# Substitutions in a minibinder against a DUF3568 protein

The target is a DUF3568 domain-containing protein from Labrys. Its site is made of loops bearing both nonpolar and polar side chains.

Target sequence: MLRYFAGAAALALLAASPAAAQSCAQNLRTSGVPLLTGLTYSTWAVFPKVAPARALDNVGRALSAEGIDVVSVDKRAGVLIADQDGANNGRRQTVRVTARKTGNGTRVDLQFHVQAGQIATEDALRSHICRVVNTAGR

Starting minibinder, 75 residues: MELVYDDGEWRVYKRPVRKDGEDYVRFEFYRNGRLVRTIDIPREDYWSPGLTREDMERHMRLAIRAIEEEERERQ

Modelled complex:
């Protein structure tokens, strides 16, 4: 019988569309001068129903899993600092994460700084940054 | 010498340079055929693993934007 619509299941999938989620990749911005000051890659996303401390815990674990050293966490201020020596030459790349309450959830901002002469592969960088940021909602 | 950016108005070349016993990566920025900026990066500071042509062009465009801004501020 064709009276029960299999299409209702398809509509439920559309209702769960990515348009309801804030896109980390869409918010990604670059500032600085790659050969003079280095570059800072900045992005943000909002995670409903997640407390700031939990968002920071999740992001900190994701950074560690990527091999990036978490240097400090201040859960009251909502700030996490991490870094790495990606080129093994002592010129470290730094990560600053902030998490603050936004409505019933949390806004997470991430900044990643590379120094002058460090030219990051954009596809890998975007993937890494947003993989980390998106763990905040777990 | 390697051409790493060309949009008709701007051309950027990258080449190795040795000066005072040290190695550098030199970026030369030409605007309408005229050299307007040279930037030397110590070879040990230059790091670009797996860099695509598109990534290099994007970075040169950011540097060009900064050079254009500096020129406007001198006016």
């Amino acid at each position: 019988m064709l009276r029960y619509f299999a299409g209702a299941a398809a509509l439920a999938l559309l209702a769960a569309s990515p348009a309801a989620a804030q896109s980390c990749a869409q918010n990604l911005r670059t500032s600085g001068v790659p050969l003079l000051t280095g570059l800072t890659y900045s992005t943000w996303a909002v995670f409903p129903k997640v407390a700031p401390a939990r968002a920071l815990d999740n992001v900190g674990r994701a950074l560690s899993a990527e091999g990036i050293d978490v240097v400090s966490v201040d859960k009251r201020a909502g700030v996490l600092i991490a870094d790495q020596d990606g080129a093994n030459n002592g010129r470290r790349q730094t990560v600053r994460v902030t998490a603050r309450k936004t409505g019933n959830g949390t806004r997470v901002d991430l900044q990643f700084h590379v120094q002058a002469g460090q030219i990051a592969t954009e596809d890998a960088l975007r993937s890494h940054i947003c993989r980390v940021v998106n763990t905040a909602g777990r | 010498m390697e051409l790493v950016y060309d949009d008709g108005e701007w051309r950027v070349y990258k080449r190795p340079v040795r000066k005072d016993g040290e190695d550098y990566v030199r970026f030369e920025f030409y605007r309408n055929g005229r050299l307007v900026r040279t930037i030397d990066i110590p070879r040990e500071d230059y790091w670009s693993p797996g860099l695509t042509r598109e990534d290099m062009e994007r970075h040169m465009r950011l540097a060009i934007r900064a050079i254009e801004e500096e020129e406007r501020e001198r006016q």

All structures and binding outcomes here are computed, not measured. Each step alters the working design, the best binder so far.

## 1. Trp47Gln

Binder loop residue Trp47 rests against target Gly86, Ala87 and Gln118, and forms backbone-to-backbone hydrogen bonds with target Gly117 and Ile119. What does glutamine do here?

Prediction: It is expected to reduce affinity, so tryptophan stays. The variant cannot be placed reliably; the large ring may help hold the backbones together.

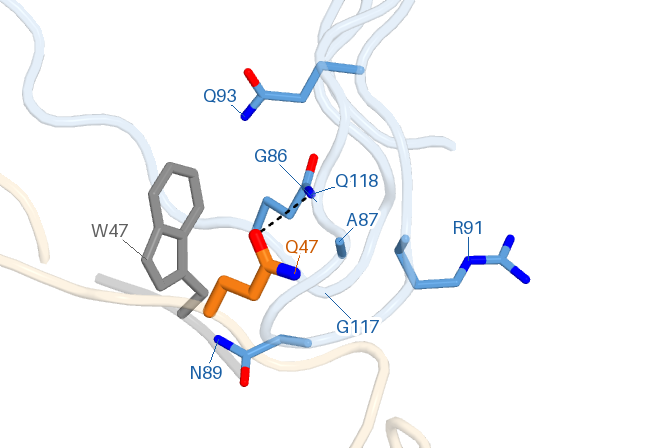
Trp47Gln, old side chain gray and new orange, with target residues including Gly86, Ala87 and Gln118 in blue. Dashes in these pictures mark polar contacts in a single prediction; the description keeps to bonds found in a majority of the models.

## 2. Asp55Glu and His59Gln

On the binder helix, Asp55 touches target Thr121 and hydrogen-bonds to the backbone of target Glu122, despite their like charges. Binder His59 contacts target Pro34 and Ile119 and hydrogen-bonds to target Tyr41. What if both change?

Prediction: The pair is predicted to weaken binding and is dropped. No dependable arrangement emerges, and neither substitution can be blamed individually.

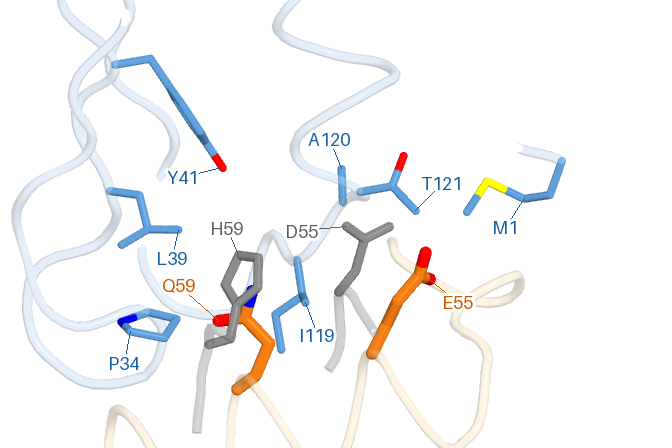
Asp55Glu and His59Gln near target Pro34, Tyr41, Ile119 and Thr121.

## 3. Met56Leu and Glu70Ile

Binder helix residues Met56 and Glu70 graze target Ile119 and Leu36, respectively. How do branched nonpolar replacements fare?

Prediction: The predicted effect is negative, and neither is kept. The binder's placement becomes uncertain, which such faint original contacts do not explain.

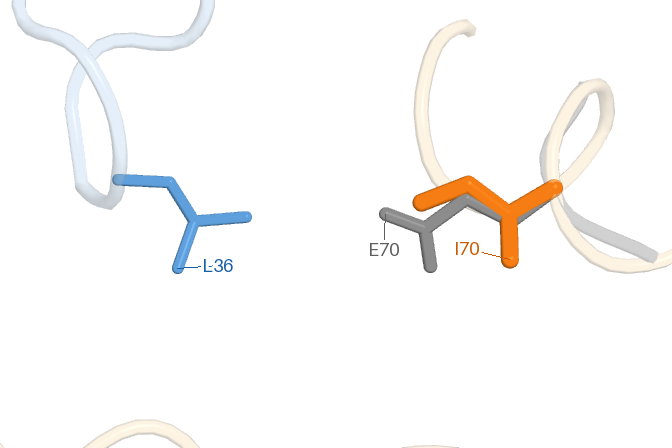
Glu70Ile beside target Leu36, with the variant overlaid on the earlier pose.

## 4. His59Glu

Binder His59 lies against target Pro34, Tyr41 and Ile119. What follows when it becomes acidic?

Prediction: Glutamate is predicted to impair binding severely and is discarded. Without a reliable model, one can only infer that a carboxylate is costly to bury beside proline and isoleucine.

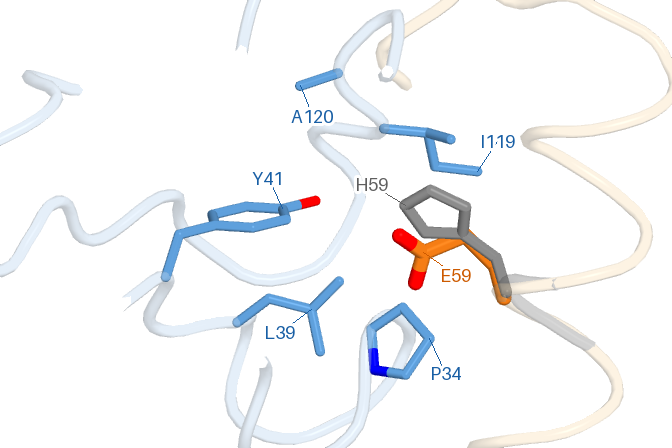
His59Glu overlaid on the earlier pose, near target Pro34, Tyr41 and Ile119.

## 5. Ile41Val

Ile41, on the binder's fourth strand, touches target Leu35. What does removing one carbon do?

Prediction: The substitution is predicted to destabilize the complex, so isoleucine remains. The new geometry is unresolved, but valine may be too short to cover target Leu35.

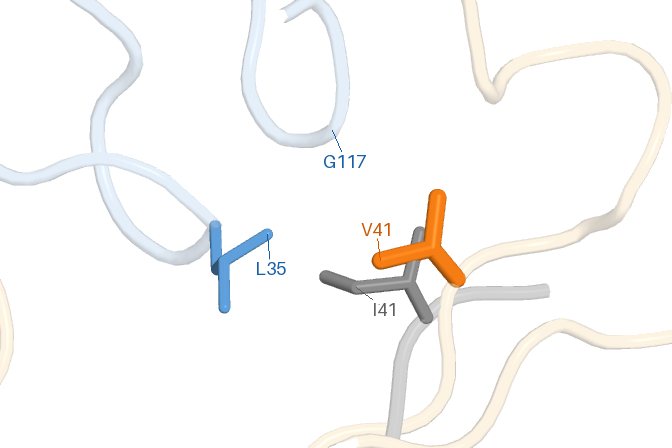
Ile41Val with target Leu35 and Gly117.

## 6. Ser48Val

Binder loop residue Ser48 only brushes target Ile119. How does valine compare?

Prediction: Valine is expected to reduce affinity and is set aside. No clear binding arrangement is found, and the contacts offer no explanation.

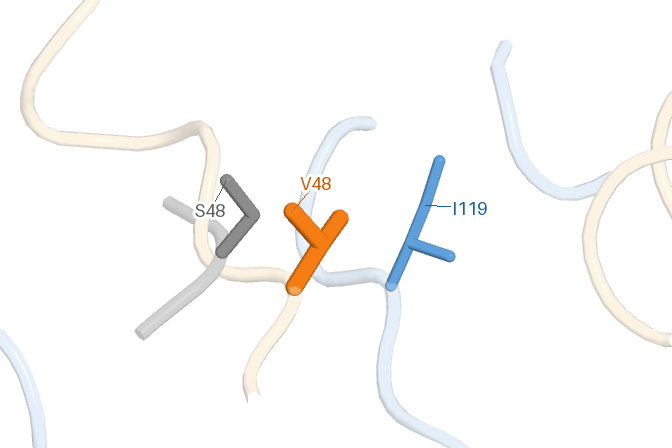
Ser48Val beside target Ile119.

## 7. Phe27Met

Phe27, on the binder's third strand, presses against target Leu35. What happens with methionine?

Prediction: The predicted effect is strongly negative; phenylalanine stays. The variant has no trustworthy placement. A rigid ring may support target Leu35, or the binder's own fold, better than a flexible chain.

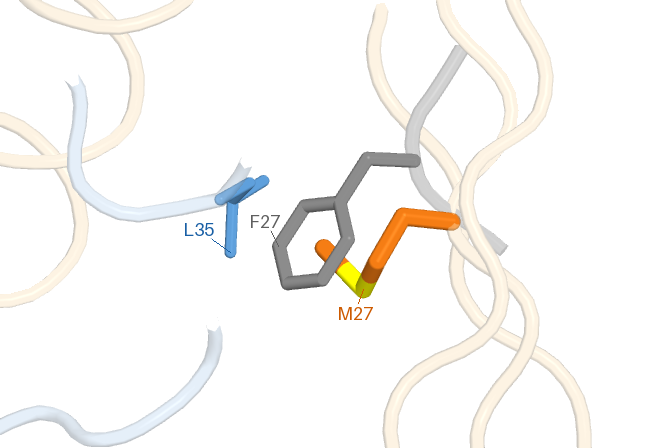
Phe27Met beside target Leu35.

## 8. Glu44Ser and Met60Tyr

The backbone of binder loop residue Glu44 hydrogen-bonds to target Asn89, while binder helix residue Met60 skims target Leu35. What comes of shrinking one and enlarging the other?

Prediction: Together they are predicted to strengthen binding, and both enter the working design. Binder Ser44 hydrogen-bonds to target Asn89, and binder Tyr60 settles against target Leu35, which loses contact with binder Phe29 and Ile41. Binder Asp45 trades its backbone hydrogen bond to target Arg91 for hydrogen bonds to target Asn89 and Gln118. The polar network, the aromatic packing or both could be responsible.

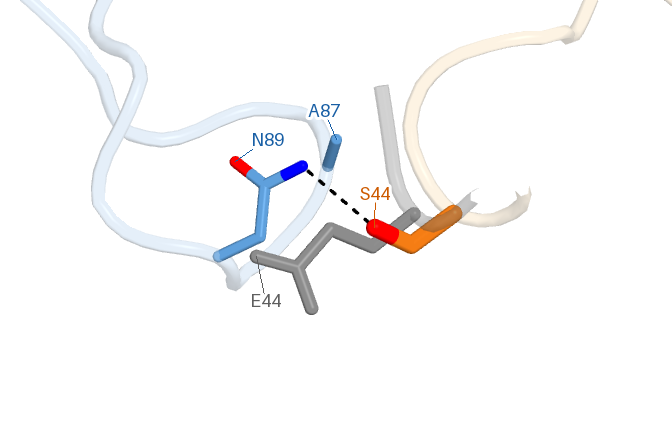
Glu44Ser near target Ala87 and Asn89, with the old binder overlaid on the new pose.

## 9. Ala66Ile

Binder helix residue Ala66 now lightly touches target Val33 and Leu36. What does more bulk do?

Prediction: Isoleucine is predicted to weaken binding greatly and is rejected. It does contact target Val33, so the contacts alone do not explain this; perhaps it crowds the helix's approach.

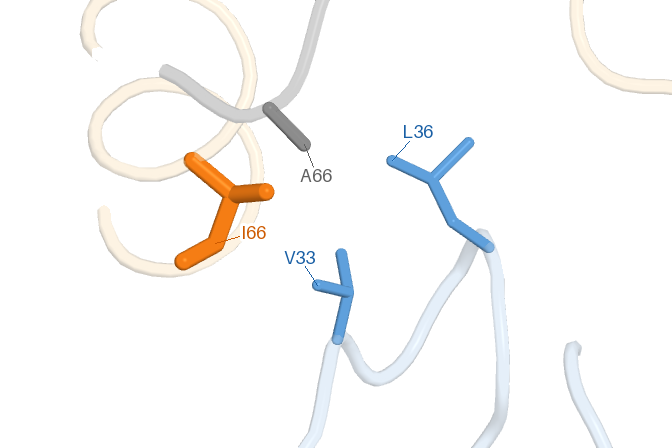
Ala66Ile facing target Val33 and Leu36.

## 10. Asp45Glu

Binder loop residue Asp45 forms a salt bridge with target Arg91 and hydrogen bonds with target Asn89 and Gln118. What if its charge reaches farther?

Prediction: This is expected to reduce affinity sharply, so aspartate is retained. The complex cannot be modelled confidently. The extra methylene probably moves the carboxylate out of register with its partners.

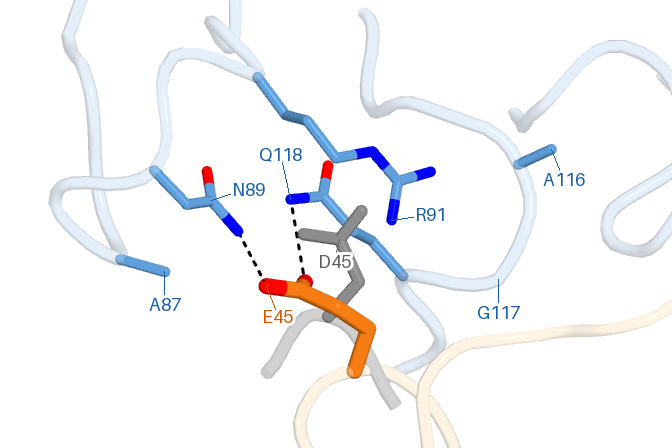
Asp45Glu among target Asn89, Arg91 and Gln118.

## 11. Ala63Thr

Binder helix residue Ala63 sits against target Leu36. How does threonine fare?

Prediction: It is predicted to stabilize the complex and joins the working design. Threonine contacts target Val33, Leu35 and Leu36 and hydrogen-bonds to the target backbone at Leu35. Its methyl and hydroxyl groups seem to suit a nonpolar loop with accessible backbone.

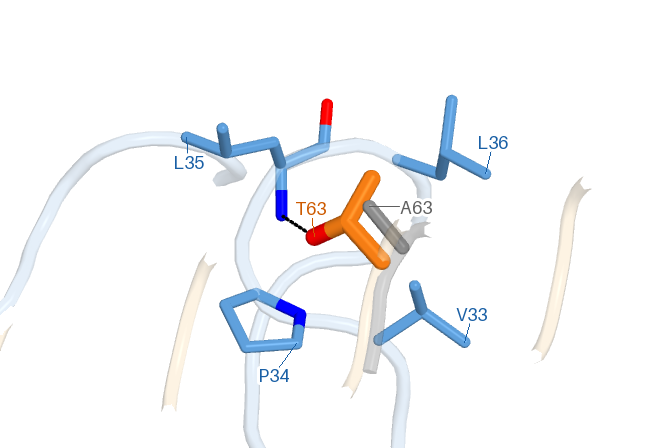
Ala63Thr against target Val33, Pro34, Leu35 and Leu36.

## 12. Leu51Met and Leu62Met

Binder loop residue Leu51 meets target Ile119, Ala120 and Thr121; binder helix residue Leu62 meets target Pro34. What do two methionines do?

Prediction: Predicted binding is about unchanged, and the leucines stay. The methionines keep the same partners, plausibly because they are similar to leucine in size and character, though binder Thr63 loses its hydrogen bond.

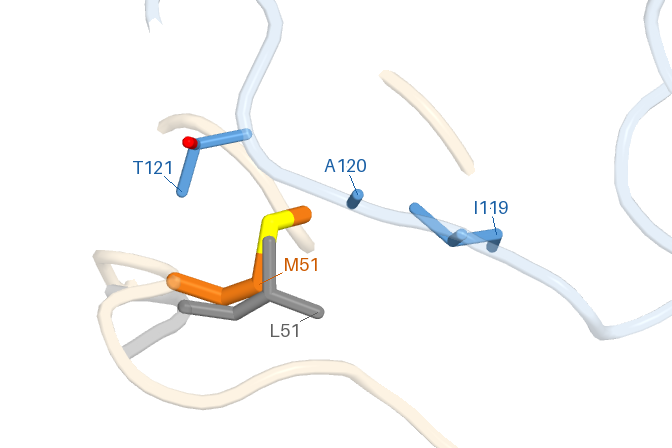
Leu51Met with target Ile119, Ala120 and Thr121.

## 13. Leu62Gln

What if binder Leu62, resting on target Pro34, turns polar?

Prediction: The predicted effect is roughly neutral, and the working design stands. Glutamine also touches target Pro34, suggesting that several side chains of similar reach can serve.

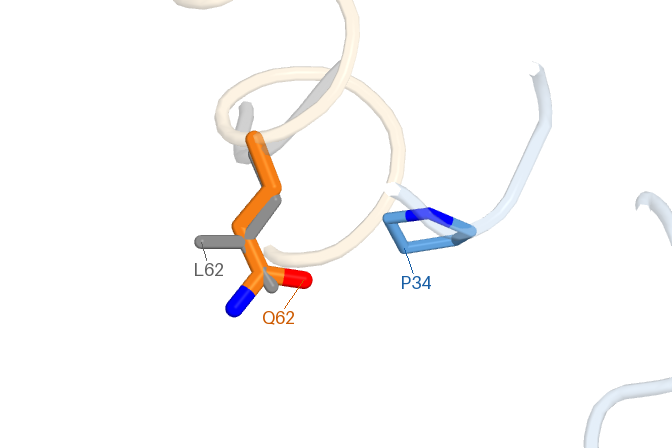
Leu62Gln beside target Pro34.

## 14. His59Trp

Binder His59 still touches target Pro34 and Ile119. How does a larger ring compare?

Prediction: Tryptophan is predicted to impair binding and is not kept. It retains both partners, and binder Ile41 regains target Leu35. However, binder Leu51 and Met56 lose target Ala120 and Ile119, respectively, as though the ring wedges them away.

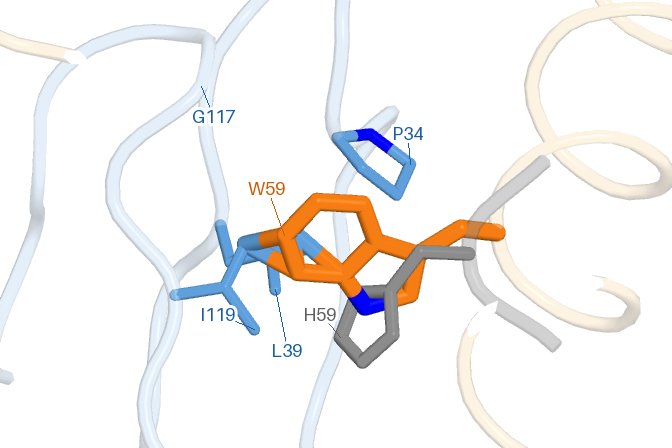
His59Trp near target Pro34, Leu39 and Ile119.

## 15. Ser48Val and His59Val

Binder Ser48 now lacks a steady partner, while binder His59 contacts target Pro34 and Ile119. What happens with valine at both?

Prediction: The pair is expected to enhance affinity and is carried forward. Both valines contact target Ile119, and binder Val59 also meets target Pro34 and Leu35. Target Arg91 gains a salt bridge from binder Glu22 and a hydrogen bond from binder Ser44. Binder Ile41 replaces Phe29 against target Leu35, while binder Asp45 and Trp47 lose some packing.

A compact nonpolar residue plausibly suits binder position 59 better than polar or bulky ones. Ser48Val alone was unfavorable in step 6, but in a different background, so neither valine can take sole credit.

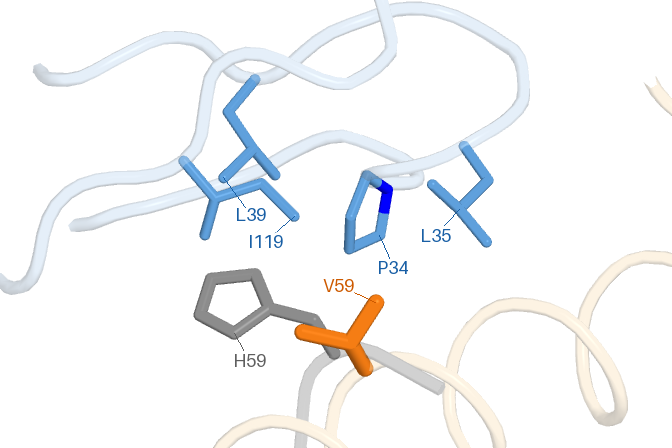
His59Val among target Pro34, Leu35 and Ile119.

## 16. Ile39Thr and Ser44Leu

Binder strand residue Ile39 touches target Leu35 and Leu36; binder Ser44 hydrogen-bonds to target Asn89 and Arg91. What if their polar and nonpolar characters are swapped?

Prediction: The combination is predicted to destabilize the complex and is dropped. Threonine keeps both contacts and hydrogen-bonds to the backbone of target Leu35, but leucine finds no lasting partner, and binder Ile41 loses target Leu35. Losing serine's hydrogen bonds is a plausible cause, though it is not isolated.

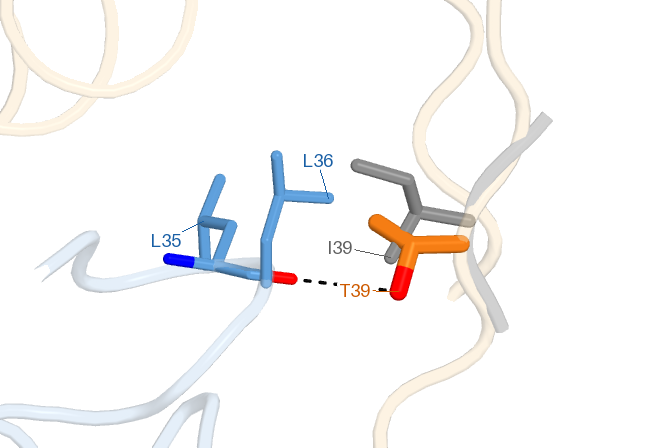
Ile39Thr beside target Leu35 and Leu36.

## The resulting design

The best design comes from step 15 and carries Glu44Ser, Ser48Val, His59Val, Met60Tyr and Ala63Thr. Its interface is confidently modelled, and its predicted binding is far better than at the start.

Final sequence: MELVYDDGEWRVYKRPVRKDGEDYVRFEFYRNGRLVRTIDIPRSDYWVPGLTREDMERVYRLTIRAIEEEERERQ

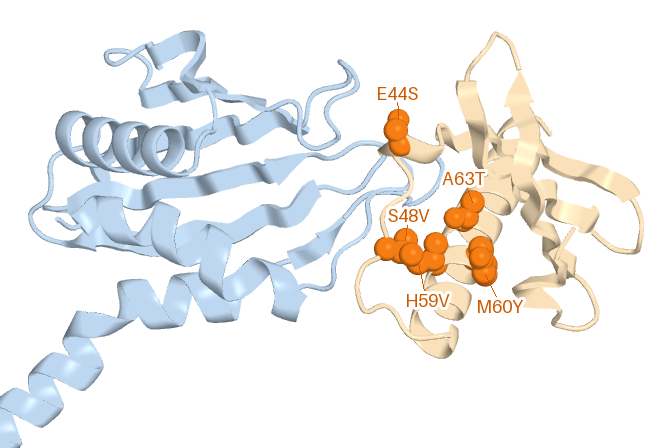
The final complex, target pale blue and binder pale orange, with substituted side chains as orange spheres.

## What this target wants

Around target Val33 to Leu36 and Ile119, the predictions favor closely fitted, largely nonpolar packing: binder Phe27, Ile39 and Ile41, with Thr63 and a small Ala66. Binder Val48, Val59 and Tyr60 also fit, although each was adopted as part of a pair. Binder position 62 is tolerant.

Near target Asn89, Arg91 and Gln118, they favor short polar side chains, binder Ser44 and especially Asp45, alongside binder Trp47, whose backbone pairs with the target's.

On the binder, they argue most against an acid at 59, a longer acid at 45, bulk at 66 and losing the ring at 27. Shortening Ile41, enlarging position 59 and replacing Trp47 with glutamine are also disfavored.